A lone tryptophan sits in a loop of the acyltransferase from Egibacter rhizosphaerae, at a site that also takes in hydrophobic strand residues and a glycine-rich C-terminal tail. The binder is a nanobody (VHH) of 118 residues. Every structure and binding effect here is computed, not measured.

Target sequence: MDRSARIDRGFRVRPLGMRAGGPRIHLEEGVIVGRFALFQGRGTIRFGPYSRCRANCLFDAGESISVGAYTGIADYVSVRDTDHRFERTDQLIRDQGVVTSPVEIGRDVWIGHGATILKGVTIGNGAVVAAGAVVIEDVPELGIVGGVPAKVIGYRGEGTAG

Starting nanobody: QVQLQESGGGLVQAGGSLRLSCAASGYTSGIIIMGWYRQAPGKEREFVAAISKGGKPRYADSVKGRFTISRDNAKNTVYLQMNSLKPEDTAVYYCAALDREREFGMYWGQGTQVTVSS

Backbone model:
């Protein structure tokens, strides 16, 4: 963790299983982790320079979650790279394990309040995720996505008044 | 808060046309994108069309060439002209607006039913 990184009160790290450590956390220069954030899982969580998340965010990495430089993540955002298996009907879901696929969030991204980012998603540089969106597929560079599931509804630079 | 009110839905025969309207009210100065989604029974809500404040339209592939989105910025109103309607266009059509001043919050209308009979 870079010395200039800041972690606000109520931050929690939740190890998975009986082993020490929990997630591997890398906070680069100027990172801010907001109040009551929860980092969990057995994978890697990386925040690039001058990125930040606001309050009550969840980062659950079974493999890896990366957040690019200058990216802002609003309150109550959930990012996870894991999902439960459920194909077997002769076993409880909790006993079937998980599937992981890394999440990669680019630089200069804005992720709006209450959005959900699911496993395997790549969010391109400069993208905007509208508040409350559920992102289940990749977001192109500079794309603006919204809805449940999130769909591209515009691009940055389109139709600005200046 | 932004409130969205749809109108113009109804029953139409295949090959026919309808025009939907959606008026935005409340704190509308931050709206940068307005558009339409639709949801058929038992299906997920899907994107139909969107238009930026500057007038740049975007369409789902399934409606290109048949639907035209436009907006009147003075009235904060978006229109969806739906031509050559097919039974598969039957759905509840929801107006949506993206507001940059509410940290890119997405607002939704209550929906208007469009039914296309064969």

Numbering runs sequentially along each chain and follows no antibody scheme. In the starting model, the binder's Ile33 (CDR1), Phe47 (framework), Ala50 (CDR2) and Leu98 (CDR3) gather around target Ile153. CDR3 meets the tryptophan, Trp110, through Glu103 and Phe104, while CDR2 reaches the tail at target Glu158 and Gly159. Each step mutates the parent, meaning the best design so far, and is compared with it.

Step 1 is I32Y, in CDR1, where Ile32 has no lasting contact with the target. The binder bearing I32Y is predicted to perform like the parent, which stays in place. Tyr32 lies against target Ile144 and Gly159 and hydrogen-bonds to the backbone of Glu158 and Gly159. Binder Gly54 switches its backbone bond from Gly159 to Glu158, and binder Lys56 and Phe104 pick up target Glu158 and Ala130, respectively. The contacts do not explain why these additions bring no gain.

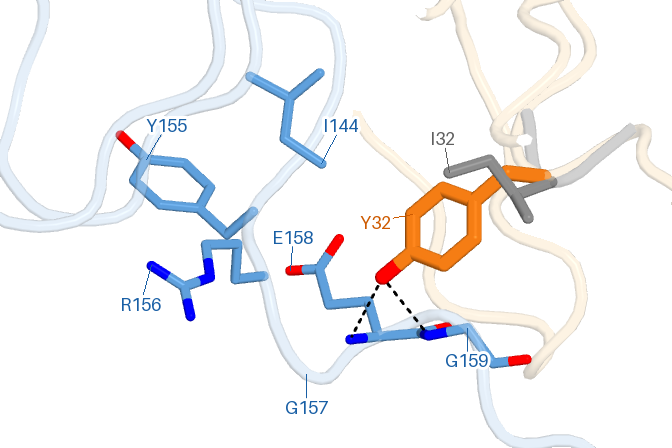
Close-up of I32Y, with the old side chain in gray, the new one in orange, and target residues including Ile144, Glu158 and Gly159 in blue. These views use one predicted model apiece and draw its polar contacts as dashes; the discussion ignores those that don't recur across predictions.

Step 2 is F104V, in CDR3. Phe104 rests on target Trp110 and Val128, and its backbone hydrogen-bonds to that of target Ala131. Relative to the parent, F104V is predicted to bind worse, and it is dropped. The variant cannot be placed reliably on the target. A short, branched valine probably cannot cover the surface that the phenyl ring does.

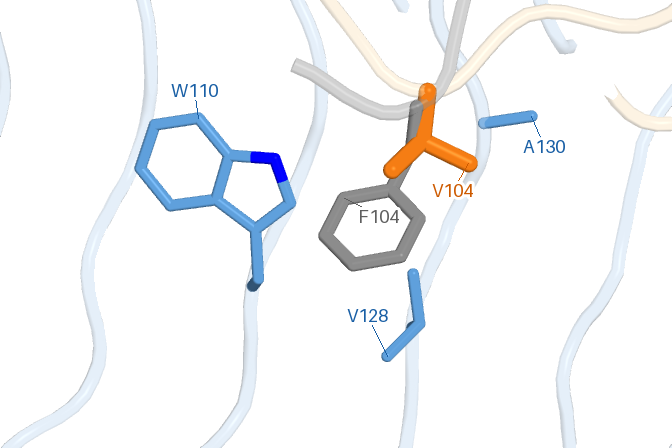
F104V with target Trp110, Val128 and Ala130.

Step 3 is I33R, at a CDR1 residue lying against target Ile144 and Ile153. The modelled interface for I33R is likely worse than the parent's, so Ile33 stays. No dependable binding geometry emerges. A reasonable inference is that a long, charged side chain fits poorly against two isoleucines, which offer nothing to replace the water it must shed.

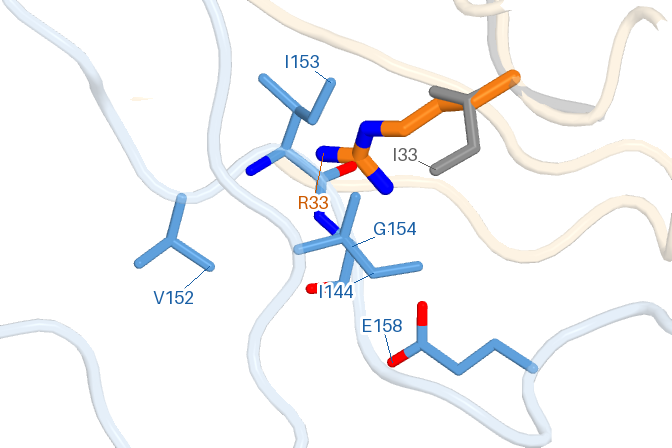
I33R laid onto the parent's pose, near target Ile144, Ile153 and Glu158.

Step 4 is R58Q, in CDR2. Arg58 leans on target Tyr155 and forms a salt bridge with target Glu158. The binder bearing R58Q outperforms the parent in the prediction and becomes the new parent. Gln58 settles against target Ile153, which binder Leu98 no longer touches. Binder Ile33 now reaches target Thr160, and binder Lys53 gains a backbone hydrogen bond with target Gly159. A salt bridge to a flexible tail can be worth little, and giving this one up may let the tail lie more comfortably.

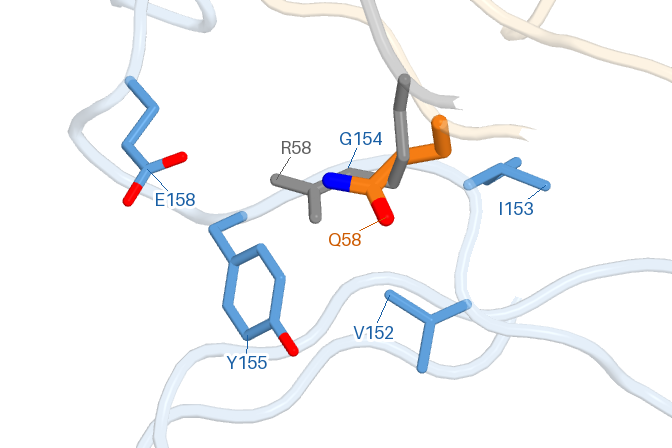
R58Q with target Ile153, Tyr155 and Glu158.

Step 5, F104Y, adds a hydroxyl to the CDR3 ring that sits on target Trp110 and Val128. Relative to the parent, F104Y is expected to bind far worse, and it is discarded. There is no trustworthy model of this complex. The ring's tip may lack room for an extra atom, or a partner for a polar one.

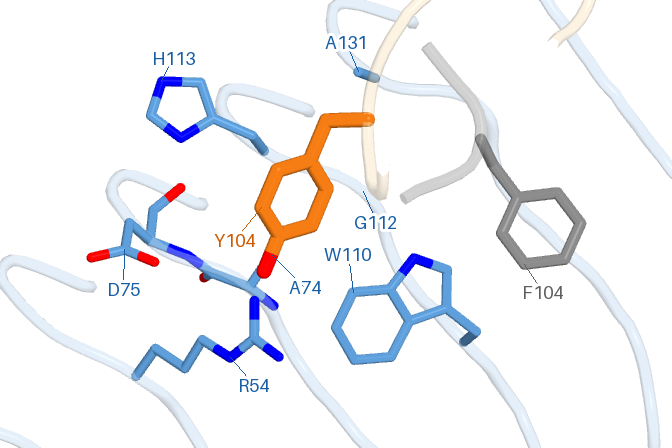
F104Y laid onto the parent's pose, among target residues including Asp75, Trp110, His113 and Ala131.

Step 6 is R100N, in CDR3, where Arg100 touches the target's terminal residue, Gly162. The computed interface for R100N is likely worse than that of the parent, which is retained. Asn100 finds no regular partner on the target. Losing the contact may matter, although a touch on a mobile chain end is thin evidence, and asparagine could also alter the loop's shape.

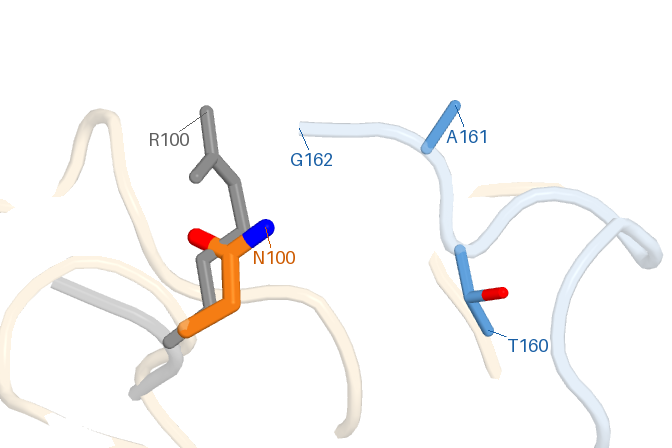
R100N with target Thr160, Ala161 and Gly162.

Step 7 is S52H, in CDR2. Ser52 hydrogen-bonds to the backbone of target Glu158 and lies against Gly159. The binder bearing S52H is predicted to underperform the parent by a wide margin and is set aside. Its position on the target is uncertain. An imidazole ring is probably too bulky for a spot where the tail's backbone passes so close.

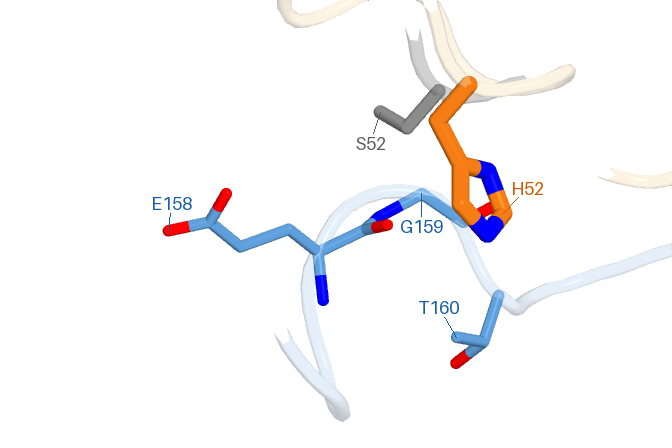
S52H with target Glu158, Gly159 and Thr160.

Step 8, F104I, puts an aliphatic side chain in place of the ring that meets target Trp110 and Val128. Relative to the parent, F104I is predicted to bind far worse, so Phe104 remains. The modelling yields no convincing complex. Isoleucine is thoroughly hydrophobic, which suggests that this position depends on shape as well as on the burial of nonpolar surface.

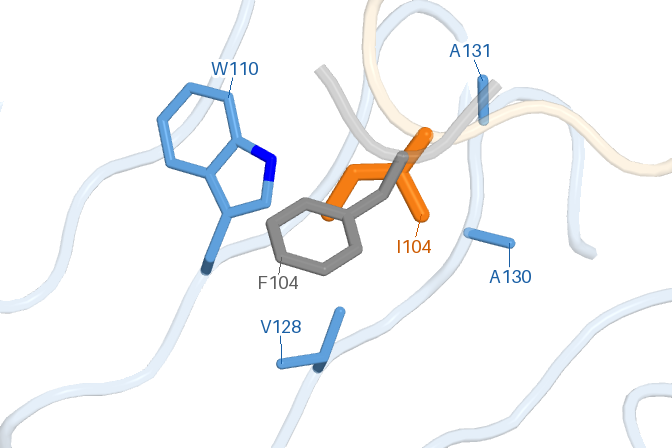
F104I with target Trp110, Val128, Ala130 and Ala131.

Step 9 is G105E, at a CDR3 glycine that only grazes target Ala131. The modelled interface for G105E is likely better than the parent's, and the mutation joins R58Q. Glu105 makes the same glancing contact, so the contacts do not account for the gain. Replacing glycine restricts the backbone, and one possibility is that this steadies the neighbouring Phe104.

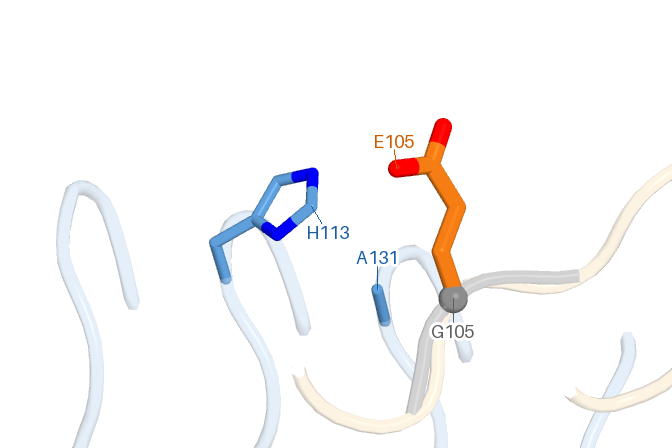
G105E with target His113 and Ala131.

Step 10 is S52T. In the current parent, Ser52 hydrogen-bonds to the backbone of target Glu158 and Gly159 and rests on the latter. The binder bearing S52T is predicted to perform like the parent and is not adopted. Thr52 keeps those interactions and adds target Thr160, while binder Leu98 loses target Ala130. Threonine is still small and still carries a hydroxyl, which may be why it is tolerated where histidine is not.

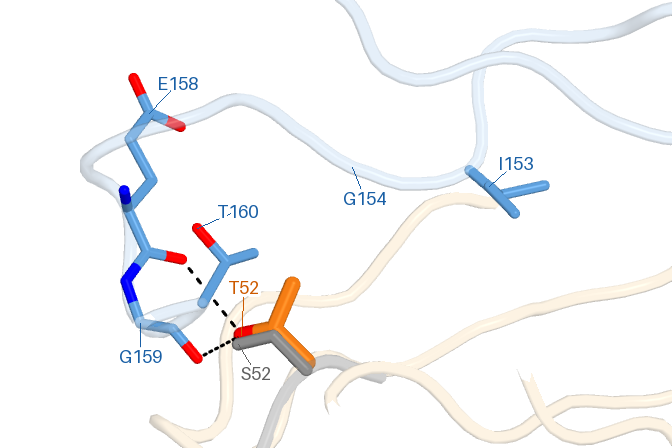
S52T with target Ile153, Glu158, Gly159 and Thr160.

Step 11 is I32H, in CDR1, where Ile32 now lies against target Thr160. Relative to the parent, I32H is expected to bind far worse, and it is dropped. His32 merely brushes target Ile144, Tyr155 and Gly159. Elsewhere in the binder, Ile33 loses target Thr160, and Ser52 and Lys53 lose their hydrogen bonds to target Glu158 and Gly159, respectively. Histidine seems to unsettle the tail without supplying the bonds that the longer tyrosine can make.

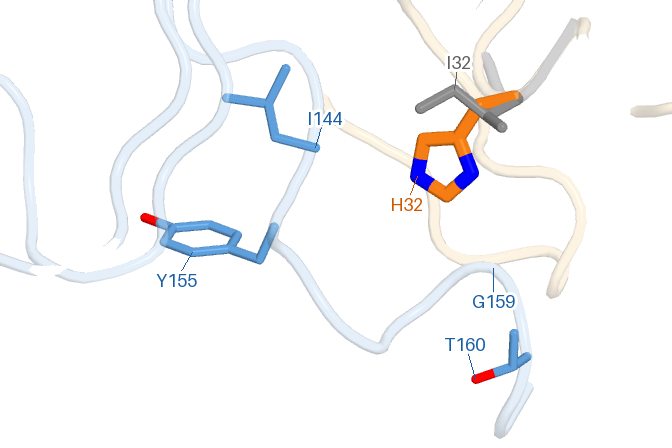
I32H with target Ile144, Tyr155, Gly159 and Thr160.

Step 12 is I33L/L98S. Ile33 in CDR1 contacts target Ile144, Ile153 and Thr160, and Leu98 in CDR3 contacts target Ala130. The computed interface for I33L/L98S is likely far worse than the parent's, and neither mutation is kept. The variant has no reliable placement. One mutation reshapes a hydrophobic side chain and the other makes one small and polar. Either could spoil the packing, and this step cannot separate them.

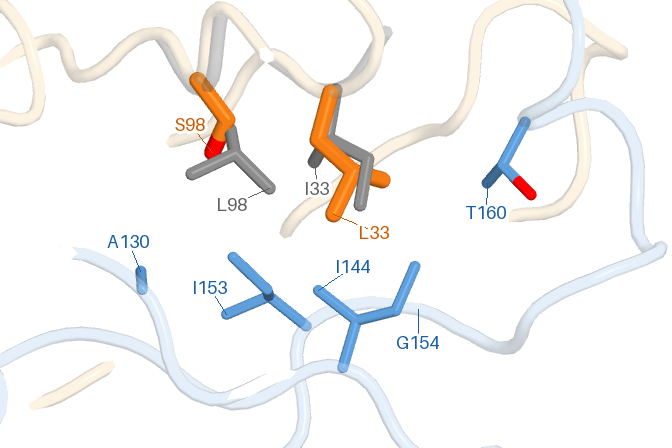
I33L/L98S laid onto the parent's pose, with target Ala130, Ile144, Ile153 and Thr160.

Step 13, F104M, tries a flexible side chain where Phe104 meets target Trp110 and Val128 and shares a backbone bond with Ala131. The binder bearing F104M falls far short of the parent in the prediction and is discarded. Met104 keeps the backbone bond and touches target Val128 and Ala130, but neither it nor binder Glu103 lies against Trp110 any longer. That points to contact with the tryptophan as an important part of what the phenyl ring provides.

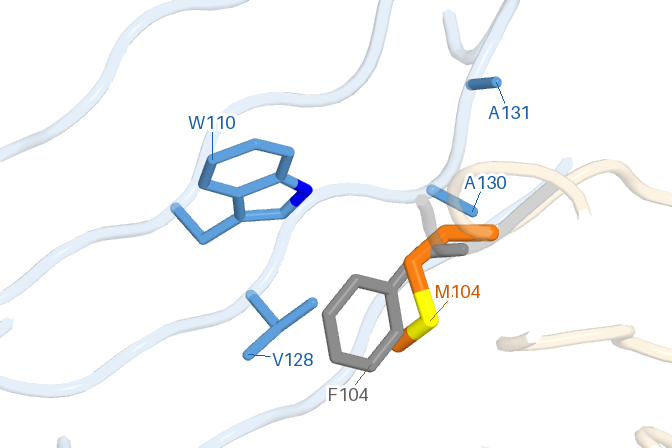
F104M with target Trp110, Val128, Ala130 and Ala131.

Step 14 is I32Y/S52T. Binder Ile32 touches target Thr160, while binder Ser52 rests on target Gly159 and bonds to its backbone and that of Glu158. Relative to the parent, I32Y/S52T is predicted to bind better, and both mutations are carried forward. Tyr32 lies against target Ile144, Glu158 and Gly159 and hydrogen-bonds to the backbone of Tyr155, Glu158 and Gly159. Thr52 touches target Glu158 and bonds to its backbone. Binder Gly54 moves its backbone bond from Gly159 to Glu158, binder Lys53 trades its bond to Gly159 for packing, and binder Ile33 releases Thr160.

The tail appears to be held in a new arrangement. S52T alone makes little predicted difference on this same parent, as does I32Y alone on the starting design. The two may cooperate, or tyrosine may benefit from the mutations adopted in between.

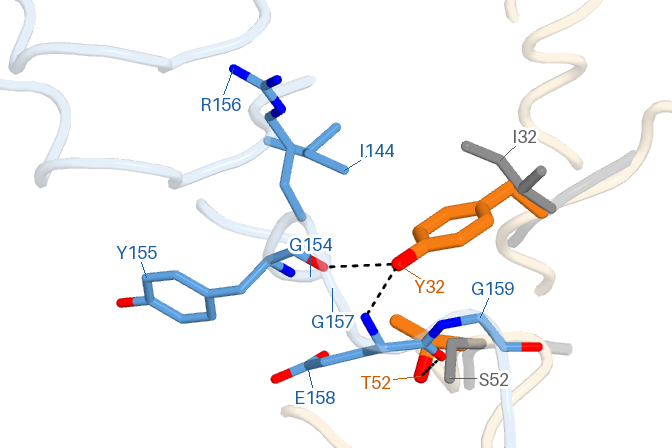
I32Y/S52T with target Ile144, Tyr155, Glu158 and Gly159.

Step 15 is K56H, in CDR2, where Lys56 lies along target Glu158. The modelled interface for K56H is likely worse than the parent's, so lysine stays. His56 touches the same residue, leaving the contacts no guide to the difference. Histidine is mostly uncharged at neutral pH, so the mutation may give up a general attraction to the glutamate.

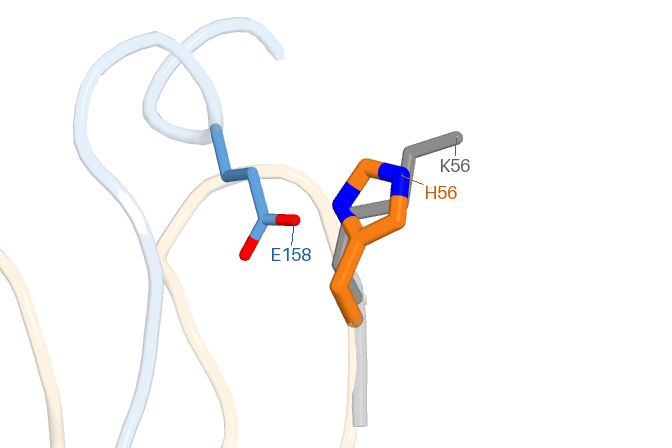
K56H with target Glu158.

Step 16 is Q58L, at the CDR2 glutamine resting on target Ile153. The binder bearing Q58L is predicted to underperform the parent badly, and Gln58 is retained. No credible bound arrangement is found. Leucine might look a natural partner for isoleucine, but glutamine fares better than both leucine and arginine, suggesting that this spot suits a polar, uncharged side chain.

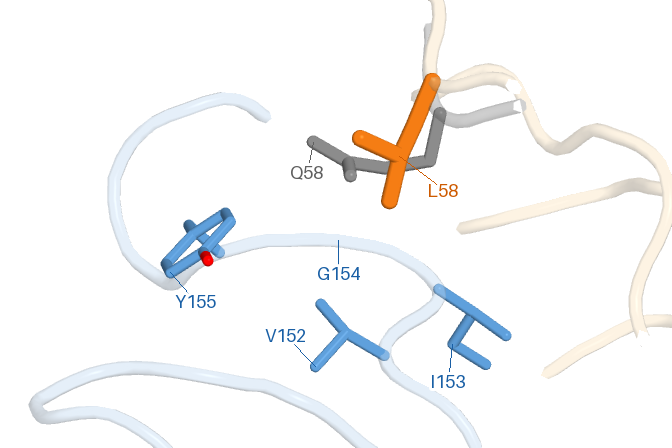
Q58L with target Val152, Ile153, Gly154 and Tyr155.

Step 17 applies F104Y to the current parent, in which Phe104 still meets target Trp110 and Val128 and bonds to the Ala131 backbone. Relative to the parent, F104Y is expected to bind far worse, and it is dropped. Once again the complex cannot be modelled with confidence. The intervening mutations, including the adjacent G105E, apparently do nothing to accommodate the hydroxyl.

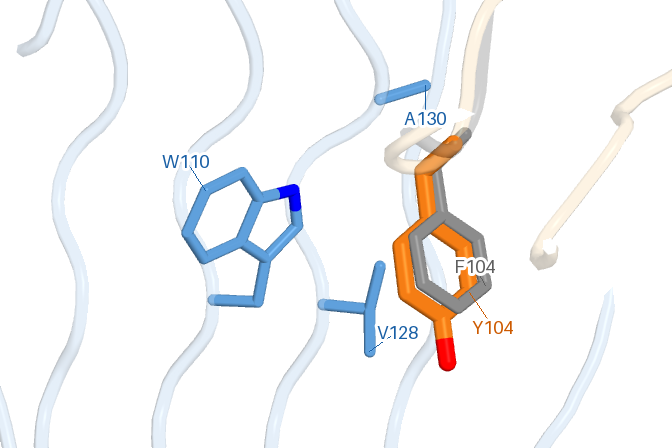
F104Y with target Trp110, Val128 and Ala130.

Step 18 is R100A, in CDR3. In this parent, Arg100 has no persistent contact with the target. The computed interface for R100A is likely better than the parent's, and the mutation is kept. Ala100 makes no steady contact either, so any explanation is indirect. Alanine may favor a suitable loop shape or remove an idle, flexible side chain. The contrast with R100N could reflect the replacement itself or the earlier parent, in which the arginine still touches the tail.

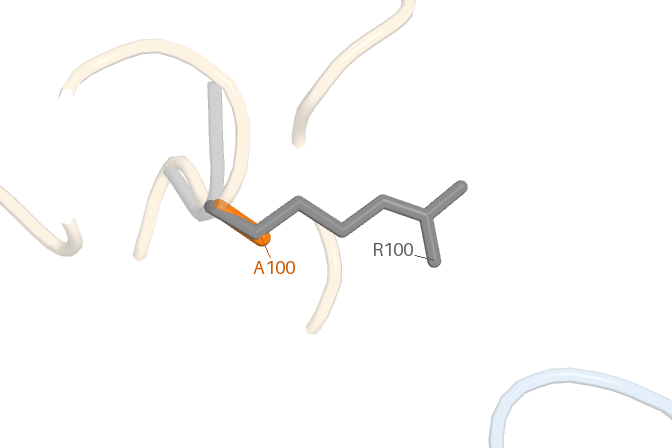
R100A, with no target residue close enough to be drawn.

The best design overall is I32Y/S52T/R58Q/R100A/G105E. It is predicted to bind far better than the starting nanobody, and its interface is modelled with confidence.

Final nanobody: QVQLQESGGGLVQAGGSLRLSCAASGYTSGIYIMGWYRQAPGKEREFVAAITKGGKPQYADSVKGRFTISRDNAKNTVYLQMNSLKPEDTAVYYCAALDAEREFEMYWGQGTQVTVSS

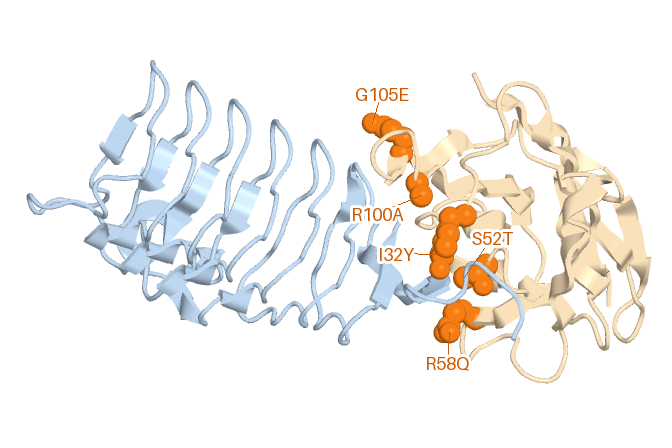
The whole final complex, with the target in pale blue, the binder in pale orange, and side chains that differ from the start as orange spheres.

The predictions favor a binder that engages three parts of this target. At target Trp110 and Val128, they call for phenylalanine at binder position 104, with its backbone bonded to target Ala131. Beside it, binder Glu103 pairs with target Arg54 and binder Met106 covers target Ala130, though neither is tested by mutation. Glutamate at 105 and alanine at 100 are also favored in CDR3, without new contacts to explain why.

On the strands, the predictions favor isoleucine at binder position 33 against target Ile144 and Ile153, and a neutral, polar glutamine at 58. The binder's untested Phe47 and Ala50 complete the patch around Ile153, and its Tyr37 bonds to the backbone of target Gly146. Along the tail, they favor hydroxyl groups that can bond to exposed backbone, namely tyrosine at binder position 32 together with a small threonine at 52, and they favor keeping Lys56 beside target Glu158.

The binder changes they advise against are valine, isoleucine, methionine or tyrosine at 104, arginine at 33, the pair I33L/L98S, leucine at 58, asparagine at 100, and histidine at 32, 52 or 56.